Designing an antibody Fv against a putative quinol monooxygenase

A surface that mixes opposite charges with nonpolar patches asks a binder to pair the charges and cover the patches without stranding polar groups away from water. This site, on a putative quinol monooxygenase from Pseudooceanicola, posed that problem across helices and strands. Every effect on binding described here came from computed structures and interfaces, not from experiment.

Target: MSGKAIVVKFSCTAEQIEEFVKTAIGHAAKVRTEEGCLRCDVLRPDDDPNSVYLYELFKSPEALKEHAAMPYMKDFGAAIQKMVESRHRVDVTLQN

Starting Fv: VH: QVQLVQSGAEVKKPGSSVKVSCKASGYTFTGYHINWVRQAPGQGLEWMGRVDPYDGDTDYAEKFKKRVTITADKSTSTAYMELSSLRSEDTAVYYCARASDEIDAFAYWGQGTLVTVSS VL: EIVLTQSPDFQSVTPKEKVTITCSANSAVFLMYWYQQKPDQSPKLWVHGNNKLQSGVPSRFSGSGSGTDFTLTINSLEAEDAATYYCHHDFDDHDTFGGGTKVEIK

Predicted structure:
Amino acid sequence: MSGKAIVVKFSCTAEQIEEFVKTAIGHAAKVRTEEGCLRCDVLRPDDDPNSVYLYELFKSPEALKEHAAMPYMKDFGAAIQKMVESRHRVDVTLQN
Amino acid sequence: QVQLVQSGAEVKKPGSSVKVSCKASGYTFTGYHINWVRQAPGQGLEWMGRVDPYDGDTDYAEKFKKRVTITADKSTSTAYMELSSLRSEDTAVYYCARASDEIDAFAYWGQGTLVTVSS
Amino acid sequence: EIVLTQSPDFQSVTPKEKVTITCSANSAVFLMYWYQQKPDQSPKLWVHGNNKLQSGVPSRFSGSGSGTDFTLTINSLEAEDAATYYCHHDFDDHDTFGGGTKVEIK
């Protein structure tokens, strides 16, 4: 299986990080309902308290594209807009 | 230092195809997408698509999806954009671009390749 | 697909005066990027993340906005700021640029 995954780093202010985490957890729950989604995890680095990583694993590149088109993706973008200072996505391939 | 060096200017007839190259250096080629953006004379920037050199996966803008093919050659660290069924309105400067190491914005750009389509 | 509409297409501005460039999206976006392009040059990343200036960008530049409406401001125009400015959004697997705003010194 060659699942397609992304790792997305969001950076927030100290004032907004806790609300962002709650919003991201709710979003991840919606993503996990997608037939093509294998994982959607919300992660906090041990030594960077104002960042969050999303680890998202999909069955295929097509599943990732379908995910990106879901209506709630725009809802998530709108909800986090004032919380997030930066975003960086890395596309990755699961090696095990 | 990250560098993207593109192939030279081309003159093409309508109905033909063009293939522009983008040779990358100064970083791990397979670790970043290569994006293609064009700019017609006096016009704005228009994203065409991208390739992930790691596995060859592509995303294309709907406008170009039927005519563009974007590829990557790991062995030469070179990406290619091929546009078929050329028309005069395809006359433009074509750029390759790569995101920053830390954010998704395009921090690195090739020098541009002028493609002129004339009958 | 997100469509970005920039305004104005062109402005000619007296030195030291304020320049305002707007970028409107047809649906809500969360991050906007801005690029500066001078004639015969590749674009340069200028402002990222709505209001973070790229290293080396003068403090007279600022970005603002949320929802669908974003603004790039030059609070006191200098000669070297004459260029075309583009907004850019990357959220839904596709990138989109605004049509550009050309700024000239009057």
């Amino acid at each position: 299986m060659s699942g397609k995954a992304i790792v997305v780093k969001f950076s927030c202010t100290a004032e907004q990080i806790e609300e962002f985490v709650k919003t991201a957890i709710g979003h991840a729950a919606k993503v996990r309902t997608e037939e093509g989604c294998l994982r959607c995890d919300v992660l906090r680095p041990d030594d960077d308290p104002n960042s969050v990583y999303l680890y998202e694993l999909f069955k295929s590149p097509e599943a990732l594209k379908e995910h990106a088109a879901m209506p709630y993706m725009k809802d998530f973008g709108a909800a986090i807009q004032k919380m997030v200072e930066s975003r960086h996505r890395v596309d990755v391939t699961l090696q095990n | 230092q990250v560098q993207l060096v593109q192939s030279g200017a081309e003159v093409k007839k309508p109905g033909s195809s063009v293939k522009v190259s983008c040779k990358a250096s100064g970083y791990t080629f397979t670790g970043y997408h290569i994006n293609w953006v064009r700019q017609a004379p006096g016009q704005g920037l228009e994203w065409m698509g991208r390739v992930d050199p790691y596995d060859g996966d592509t995303d294309y803008a709907e406008k170009f999806k039927k005519r563009v093919t974007i590829t990557a050659d790991k062995s030469t660290s070179t990406a290619y954009m091929e546009l078929s069924s050329l028309r005069s309105e395809d006359t433009a400067v074509y750029y390759c671009a790569r995101a920053s190491d830390e954010i998704d914005a395009f921090a690195y750009w090739g020098q541009g390749t002028l493609v002129t389509v004339s009958s | 697909e997100i469509v970005l509409t920039q305004s104005p297409d062109f402005q000619s501005v007296t030195p030291k005066e304020k320049v305002t460039i707007t970028c409107s999206a047809n649906s809500a976006v969360f991050l906007m990027y801005w690029y500066q392009q001078k004639p015969d040059q590749s674009p340069k990343l200028w402002v990222h993340g709505n209001n973070k200036l790229q290293s080396g960008v003068p403090s007279r530049f600022s970005g603002s906005g949320s929802g669908t409406d974003f603004t790039l401001t030059i609070n006191s125009l200098e000669a070297e700021d004459a260029a075309t400015y583009y907004c850019h959004h990357d959220f839904d697997d596709h990138d989109t640029f605004g049509g550009g705003t050309k700024v000239e010194i009057k």

Numbering is sequential along each chain. Binder residues are marked VH or VL; unmarked residues belong to the target. Each design was compared with the reference, the best design up to that point.

The first design changed D to Y at VL position 90, in CDR-L3, where the aspartate grazed R87. Predicted affinity rose, and this became the reference. The tyrosine lay lightly against R87 and R89, and VL F91 gained packing on R87, although VH D104 lost a hydrogen bond to H88. Better packing around the arginines may have outweighed the lost charge.

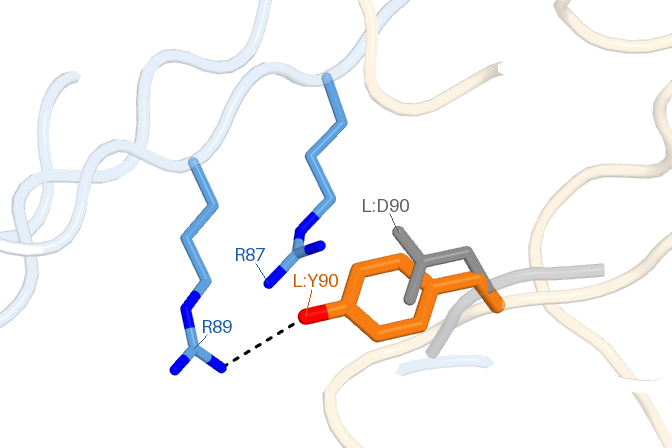
VL D to Y at position 90 near R87 and R89, with the old side chain gray, the new one orange and target residues blue. Only one of the repeated predictions is pictured each time, with dashes for its possible hydrogen bonds; the text counts only contacts that most of the models share.

Next came N to R at VL position 50, a CDR-L2 residue without steady target contact. Predicted affinity held level, so the reference stayed. The arginine hydrogen-bonded to the Q81 backbone, but VL K52 lost its salt bridge with E85, perhaps cancelling the gain.

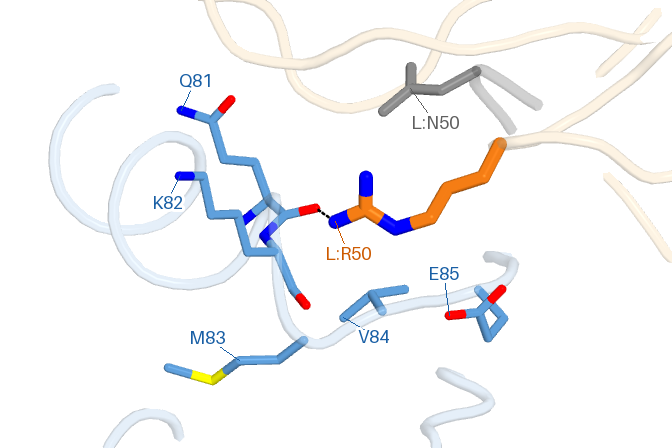
VL N to R at position 50 beside Q81 through E85.

Another design combined Y to D at VH position 54, L to I at VL position 31 and F to M at VL position 91. The tyrosine had hydrogen-bonded to Q95, the leucine had rested on S86, and the phenylalanine had covered M73, F76, G77 and R87. The predicted effect was negative. Isoleucine kept the S86 contact, but neither aspartate nor methionine engaged the target steadily, suggesting that one or both aromatic rings were missed.

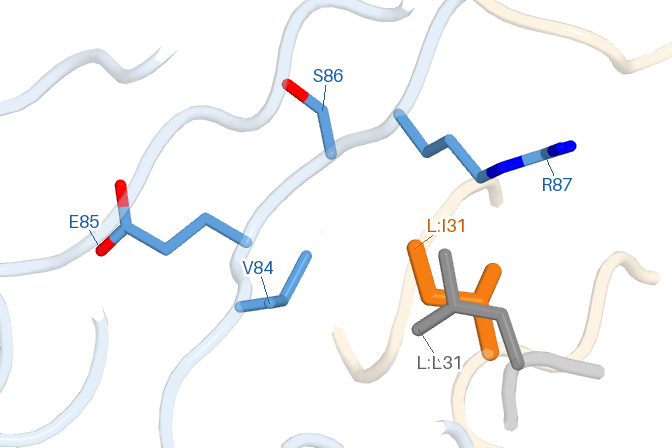
VL L to I at position 31 beside V84 through R87.

E to T at VH position 102 and I to H at VH position 103 were then tried with N to R at VL position 50. The old CDR-H3 residues brushed R87 and H88, the isoleucine also S86, while the asparagine had no steady partner. Predicted affinity rose sharply, and all three changes entered the reference. The new VH residues remained peripheral, while VL R50 bonded to the V84 backbone and formed a salt bridge with E85. Since the arginine alone had been neutral, the VH changes probably contributed, alone or by repositioning it.

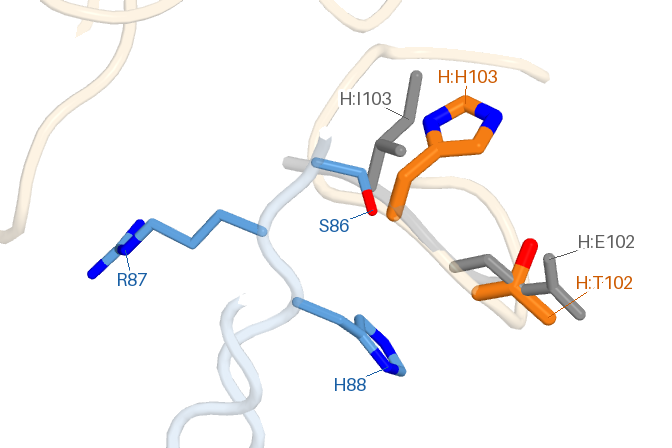
VH E to T at position 102 and I to H at position 103 near S86, R87 and H88.

The following design paired D to S at VH position 52 with F to N at VL position 30. The aspartate had formed a salt bridge with K4, though close to the like-charged D91; the CDR-L1 phenylalanine had nestled among F10, G77, I80, Q81, V84 and R87. The pair was expected to reduce affinity severely, and no reliable complex emerged. Losing either the charge pair or the nonpolar anchor could have been responsible.

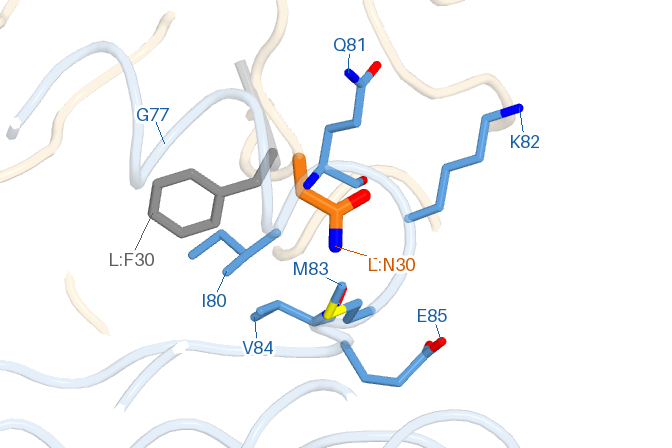
VL F to N at position 30, overlaid on the earlier pose, near G77 and I80 through E85.

F to M at VL position 30 altered that same ring on its own. Predicted affinity fell. Methionine kept most of the contacts but missed G77, and VL R50 lost its bridge to E85. A flexible chain apparently filled this largely nonpolar pocket less well than a flat ring.

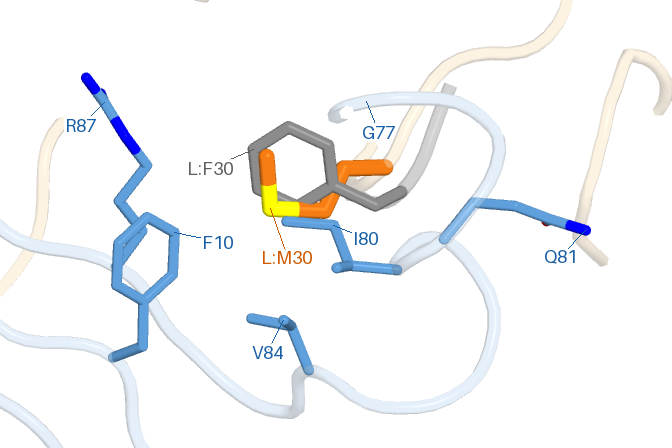
VL F to M at position 30 among F10, G77, I80, Q81, V84 and R87.

D to N at VH position 104 came with F to N at VL position 91. The aspartate had formed a salt bridge with R87, packed on H88 and hydrogen-bonded to the strand backbone; the ring had lain against M73 and R87. The predicted effect was strongly negative, with no trustworthy binding pose. Removing both a countercharge and a cover from R87 was a plausible cause, though their shares could not be separated.

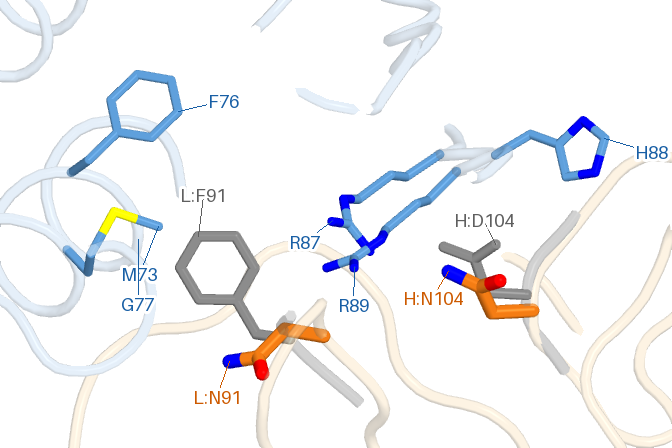
VH D to N at position 104 and VL F to N at position 91, overlaid on the earlier pose, near M73, F76, G77 and R87 through R89.

Y to H at VH position 32 changed a CDR-H1 residue with no steady hold on the target. It was expected to enhance affinity and was carried forward. Histidine made no steady contact either, but VH Y54 regained a hydrogen bond to Q95, so the benefit was probably indirect.

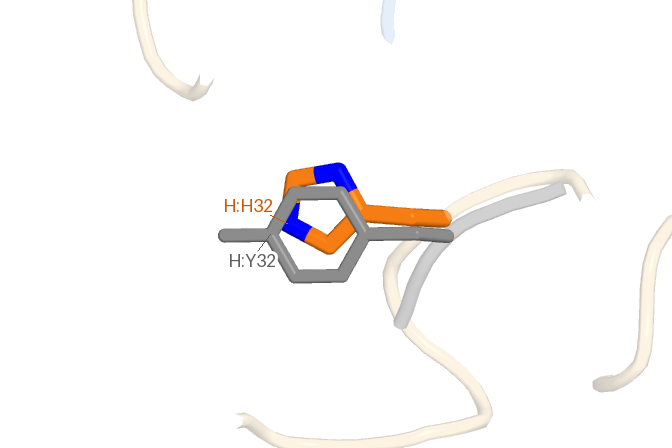
VH Y to H at position 32, with no target residue close enough to draw.

H to N at VH position 103 was combined with R to S at VL position 50. The histidine had skimmed R87 and H88, and the arginine had bonded to V84 and E85. Predicted affinity rose, making this the reference. Asparagine stayed peripheral and serine made no steady contact, but the backbones of VL V29 and VL F30 gained hydrogen bonds to Q81, and VH D57 reached P61. The Fv may have settled into a fit that made the salt bridge dispensable.

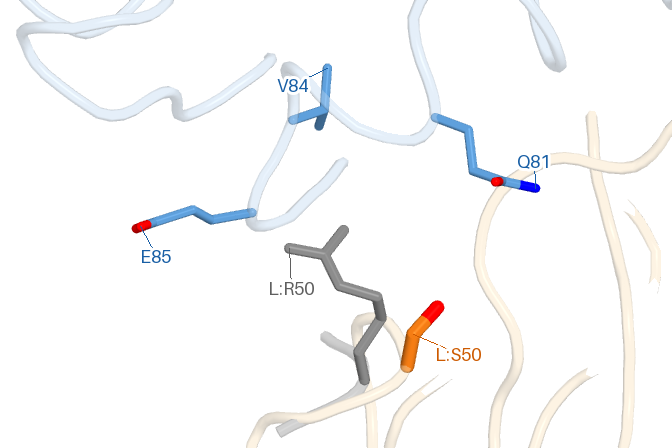
VL R to S at position 50 near Q81, V84 and E85.

The next design changed T to A at VH position 102, lightly touching R87 and H88, and L to R at VL position 31, packed on S86. Predicted affinity fell steeply, and the complex could not be placed with confidence. A long cation near R87 might have brought crowding and repulsion, though the alanine could also have contributed.

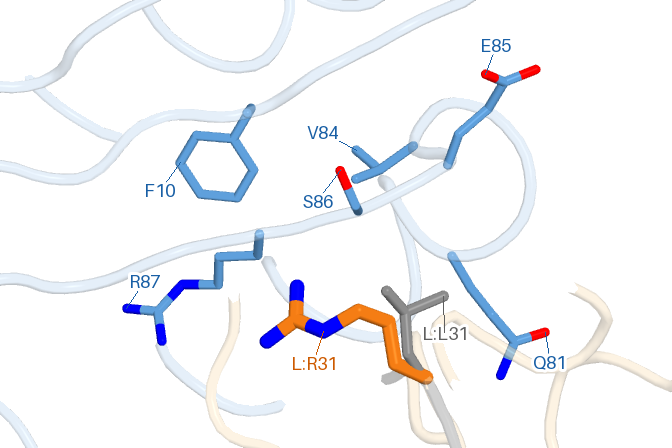
VL L to R at position 31, overlaid on the earlier pose, near F10, Q81 and V84 through R87.

D to E at VH position 59 lengthened a CDR-H2 side chain that just reached K65. The predicted effect was neutral, and the change was not kept. Glutamate also only grazed K65, so the extra length seemed to buy nothing.

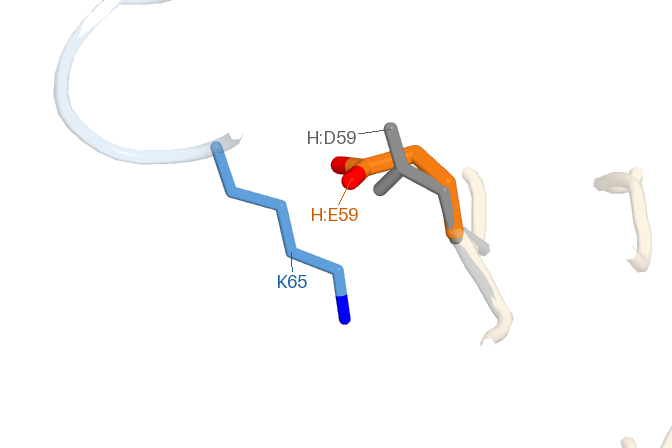
VH D to E at position 59 near K65.

T to I at VH position 102 was joined by Y to N at VL position 90 and D to G at VL position 92. The threonine had bordered R87 and H88, the tyrosine had hydrogen-bonded to R89, and the aspartate had packed on M73 and R89 and formed salt bridges with R87 and R89. Together they were expected to reduce affinity greatly. Isoleucine brushed H88, asparagine lost steady contact, and glycine hardly reached R89. Stripping partners from the arginines was the likeliest explanation.

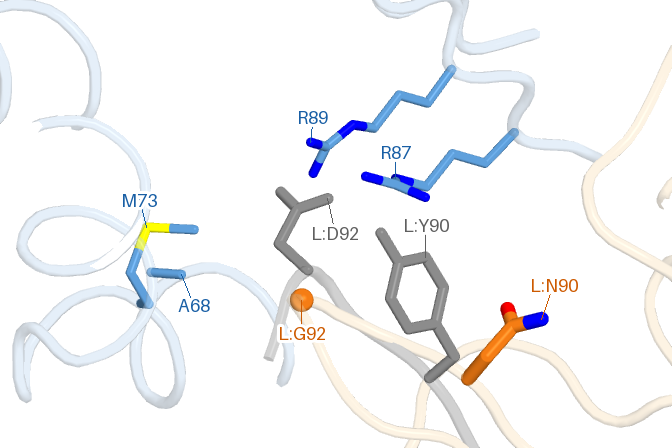
VL Y to N at position 90 and D to G at position 92 near A68, M73, R87 and R89.

S to T at VH position 100 accompanied A to L at VL position 28. The serine backbone had hydrogen-bonded to H88, and the alanine had sat lightly by K74 and A78. The predicted effect was heavily negative. Leucine packed on A78, but the H88 bond vanished, as did the bonds from VL V29 and VL F30 to Q81. Added bulk may have displaced the loops.

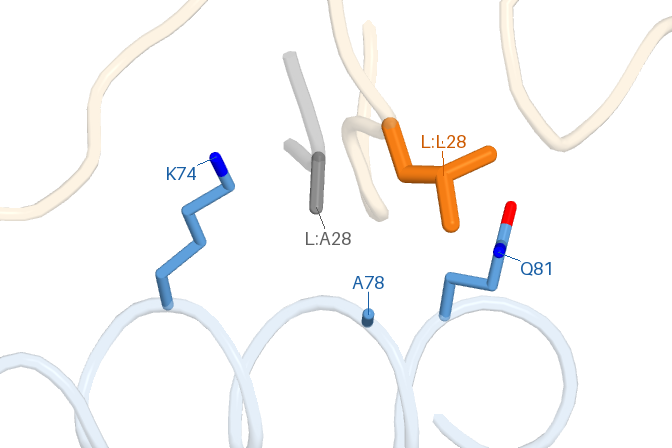
VL A to L at position 28 near K74, A78 and Q81.

D to W at VH position 101 replaced a residue whose backbone bonded to H88. Predicted affinity fell markedly. That bond survived, but VH D57, VL Y90 and VL F91 lost contacts with P61, R89 and F76, respectively. The large ring may have shifted the interface, or the negative charge may have mattered near the basic strand.

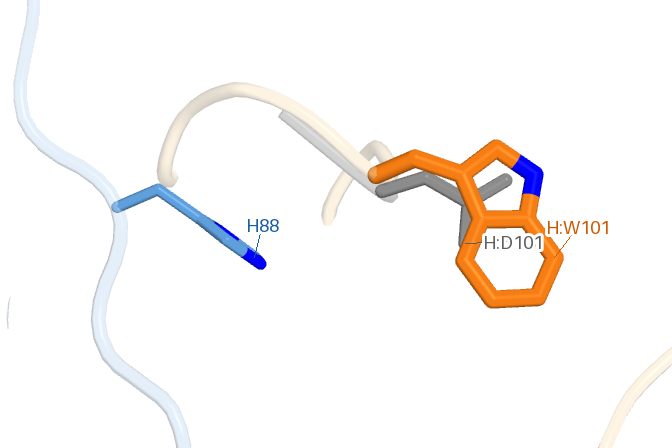
VH D to W at position 101 beside H88.

L to F at VL position 31 enlarged the side chain resting on S86. This was expected to reduce affinity substantially. The ring spread over V84, E85 and S86, while VL S66 lost its packing on K82. The contacts did not fully explain the drop, though crowding was possible.

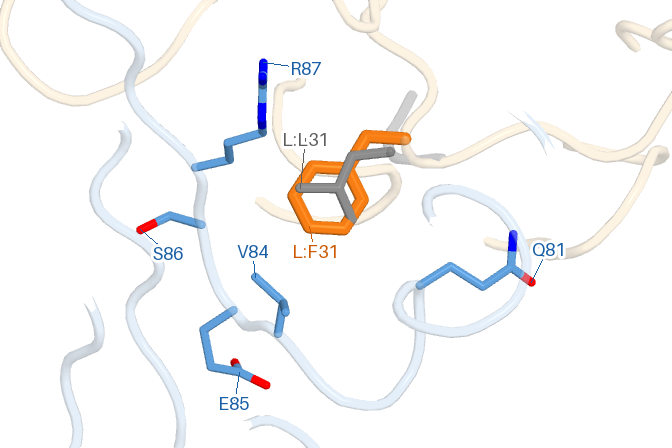
VL L to F at position 31 near Q81 and V84 through R87.

Y to N at VH position 54, which had packed on T93, was paired with N to F at VH position 103, at the edge of R87 and H88. Predicted affinity fell a long way. Asparagine hydrogen-bonded to T93 and phenylalanine stayed peripheral, while VL Y90 lost its bond to R89 and VL D92 its packing there. Either change could have loosened the hold on that arginine.

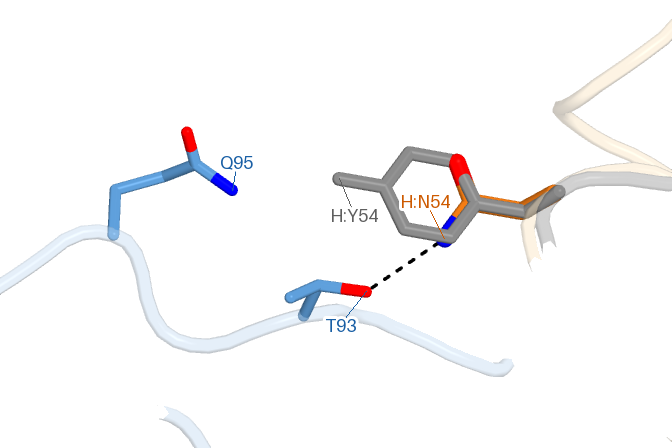
VH Y to N at position 54 near T93 and Q95.

The best design overall was the reference carrying H32, T102 and N103 in VH and S50 and Y90 in VL. Its modelled interface was confident, and its predicted affinity was far above that of the start.

Final Fv: VH: QVQLVQSGAEVKKPGSSVKVSCKASGYTFTGHHINWVRQAPGQGLEWMGRVDPYDGDTDYAEKFKKRVTITADKSTSTAYMELSSLRSEDTAVYYCARASDTNDAFAYWGQGTLVTVSS VL: EIVLTQSPDFQSVTPKEKVTITCSANSAVFLMYWYQQKPDQSPKLWVHGSNKLQSGVPSRFSGSGSGTDFTLTINSLEAEDAATYYCHHYFDDHDTFGGGTKVEIK

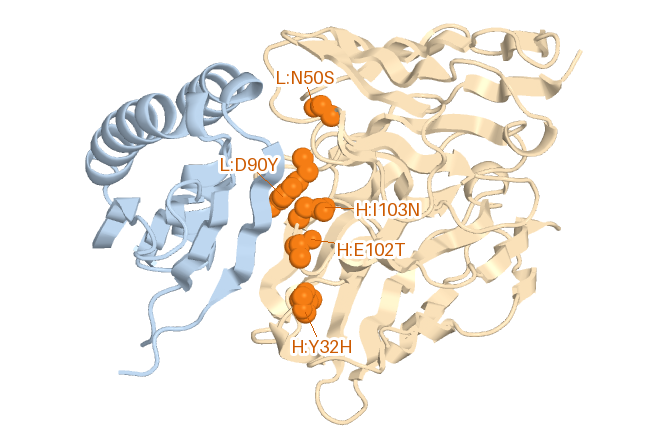
The final complex, with the target pale blue, the binder pale orange and side chains that differ from the start as orange spheres.

The predictions favored acidic partners for the target's basic residues: VH D104 and VL D92 at R87 and R89, VH D52 and VH D55 at K4, and VH D57 at K65. They also favored aromatic side chains, with VL F30 in the pocket by I80 and V84, VL F91 over M73 and F76, VL Y90 at R89 and VH Y54 on T93. Support was most direct at VL positions 30 and 90, since the other anchors were changed only in combination or not at all. Backbone hydrogen bonds to Q81 and H88 completed the interface, and modest polar residues suited VH positions 102 and 103 and VL position 50. The predictions argued against removing the acids around R87, giving up the aromatic anchors, or adding bulk at VL position 31 and VH position 101, even when a larger side chain touched more of the target.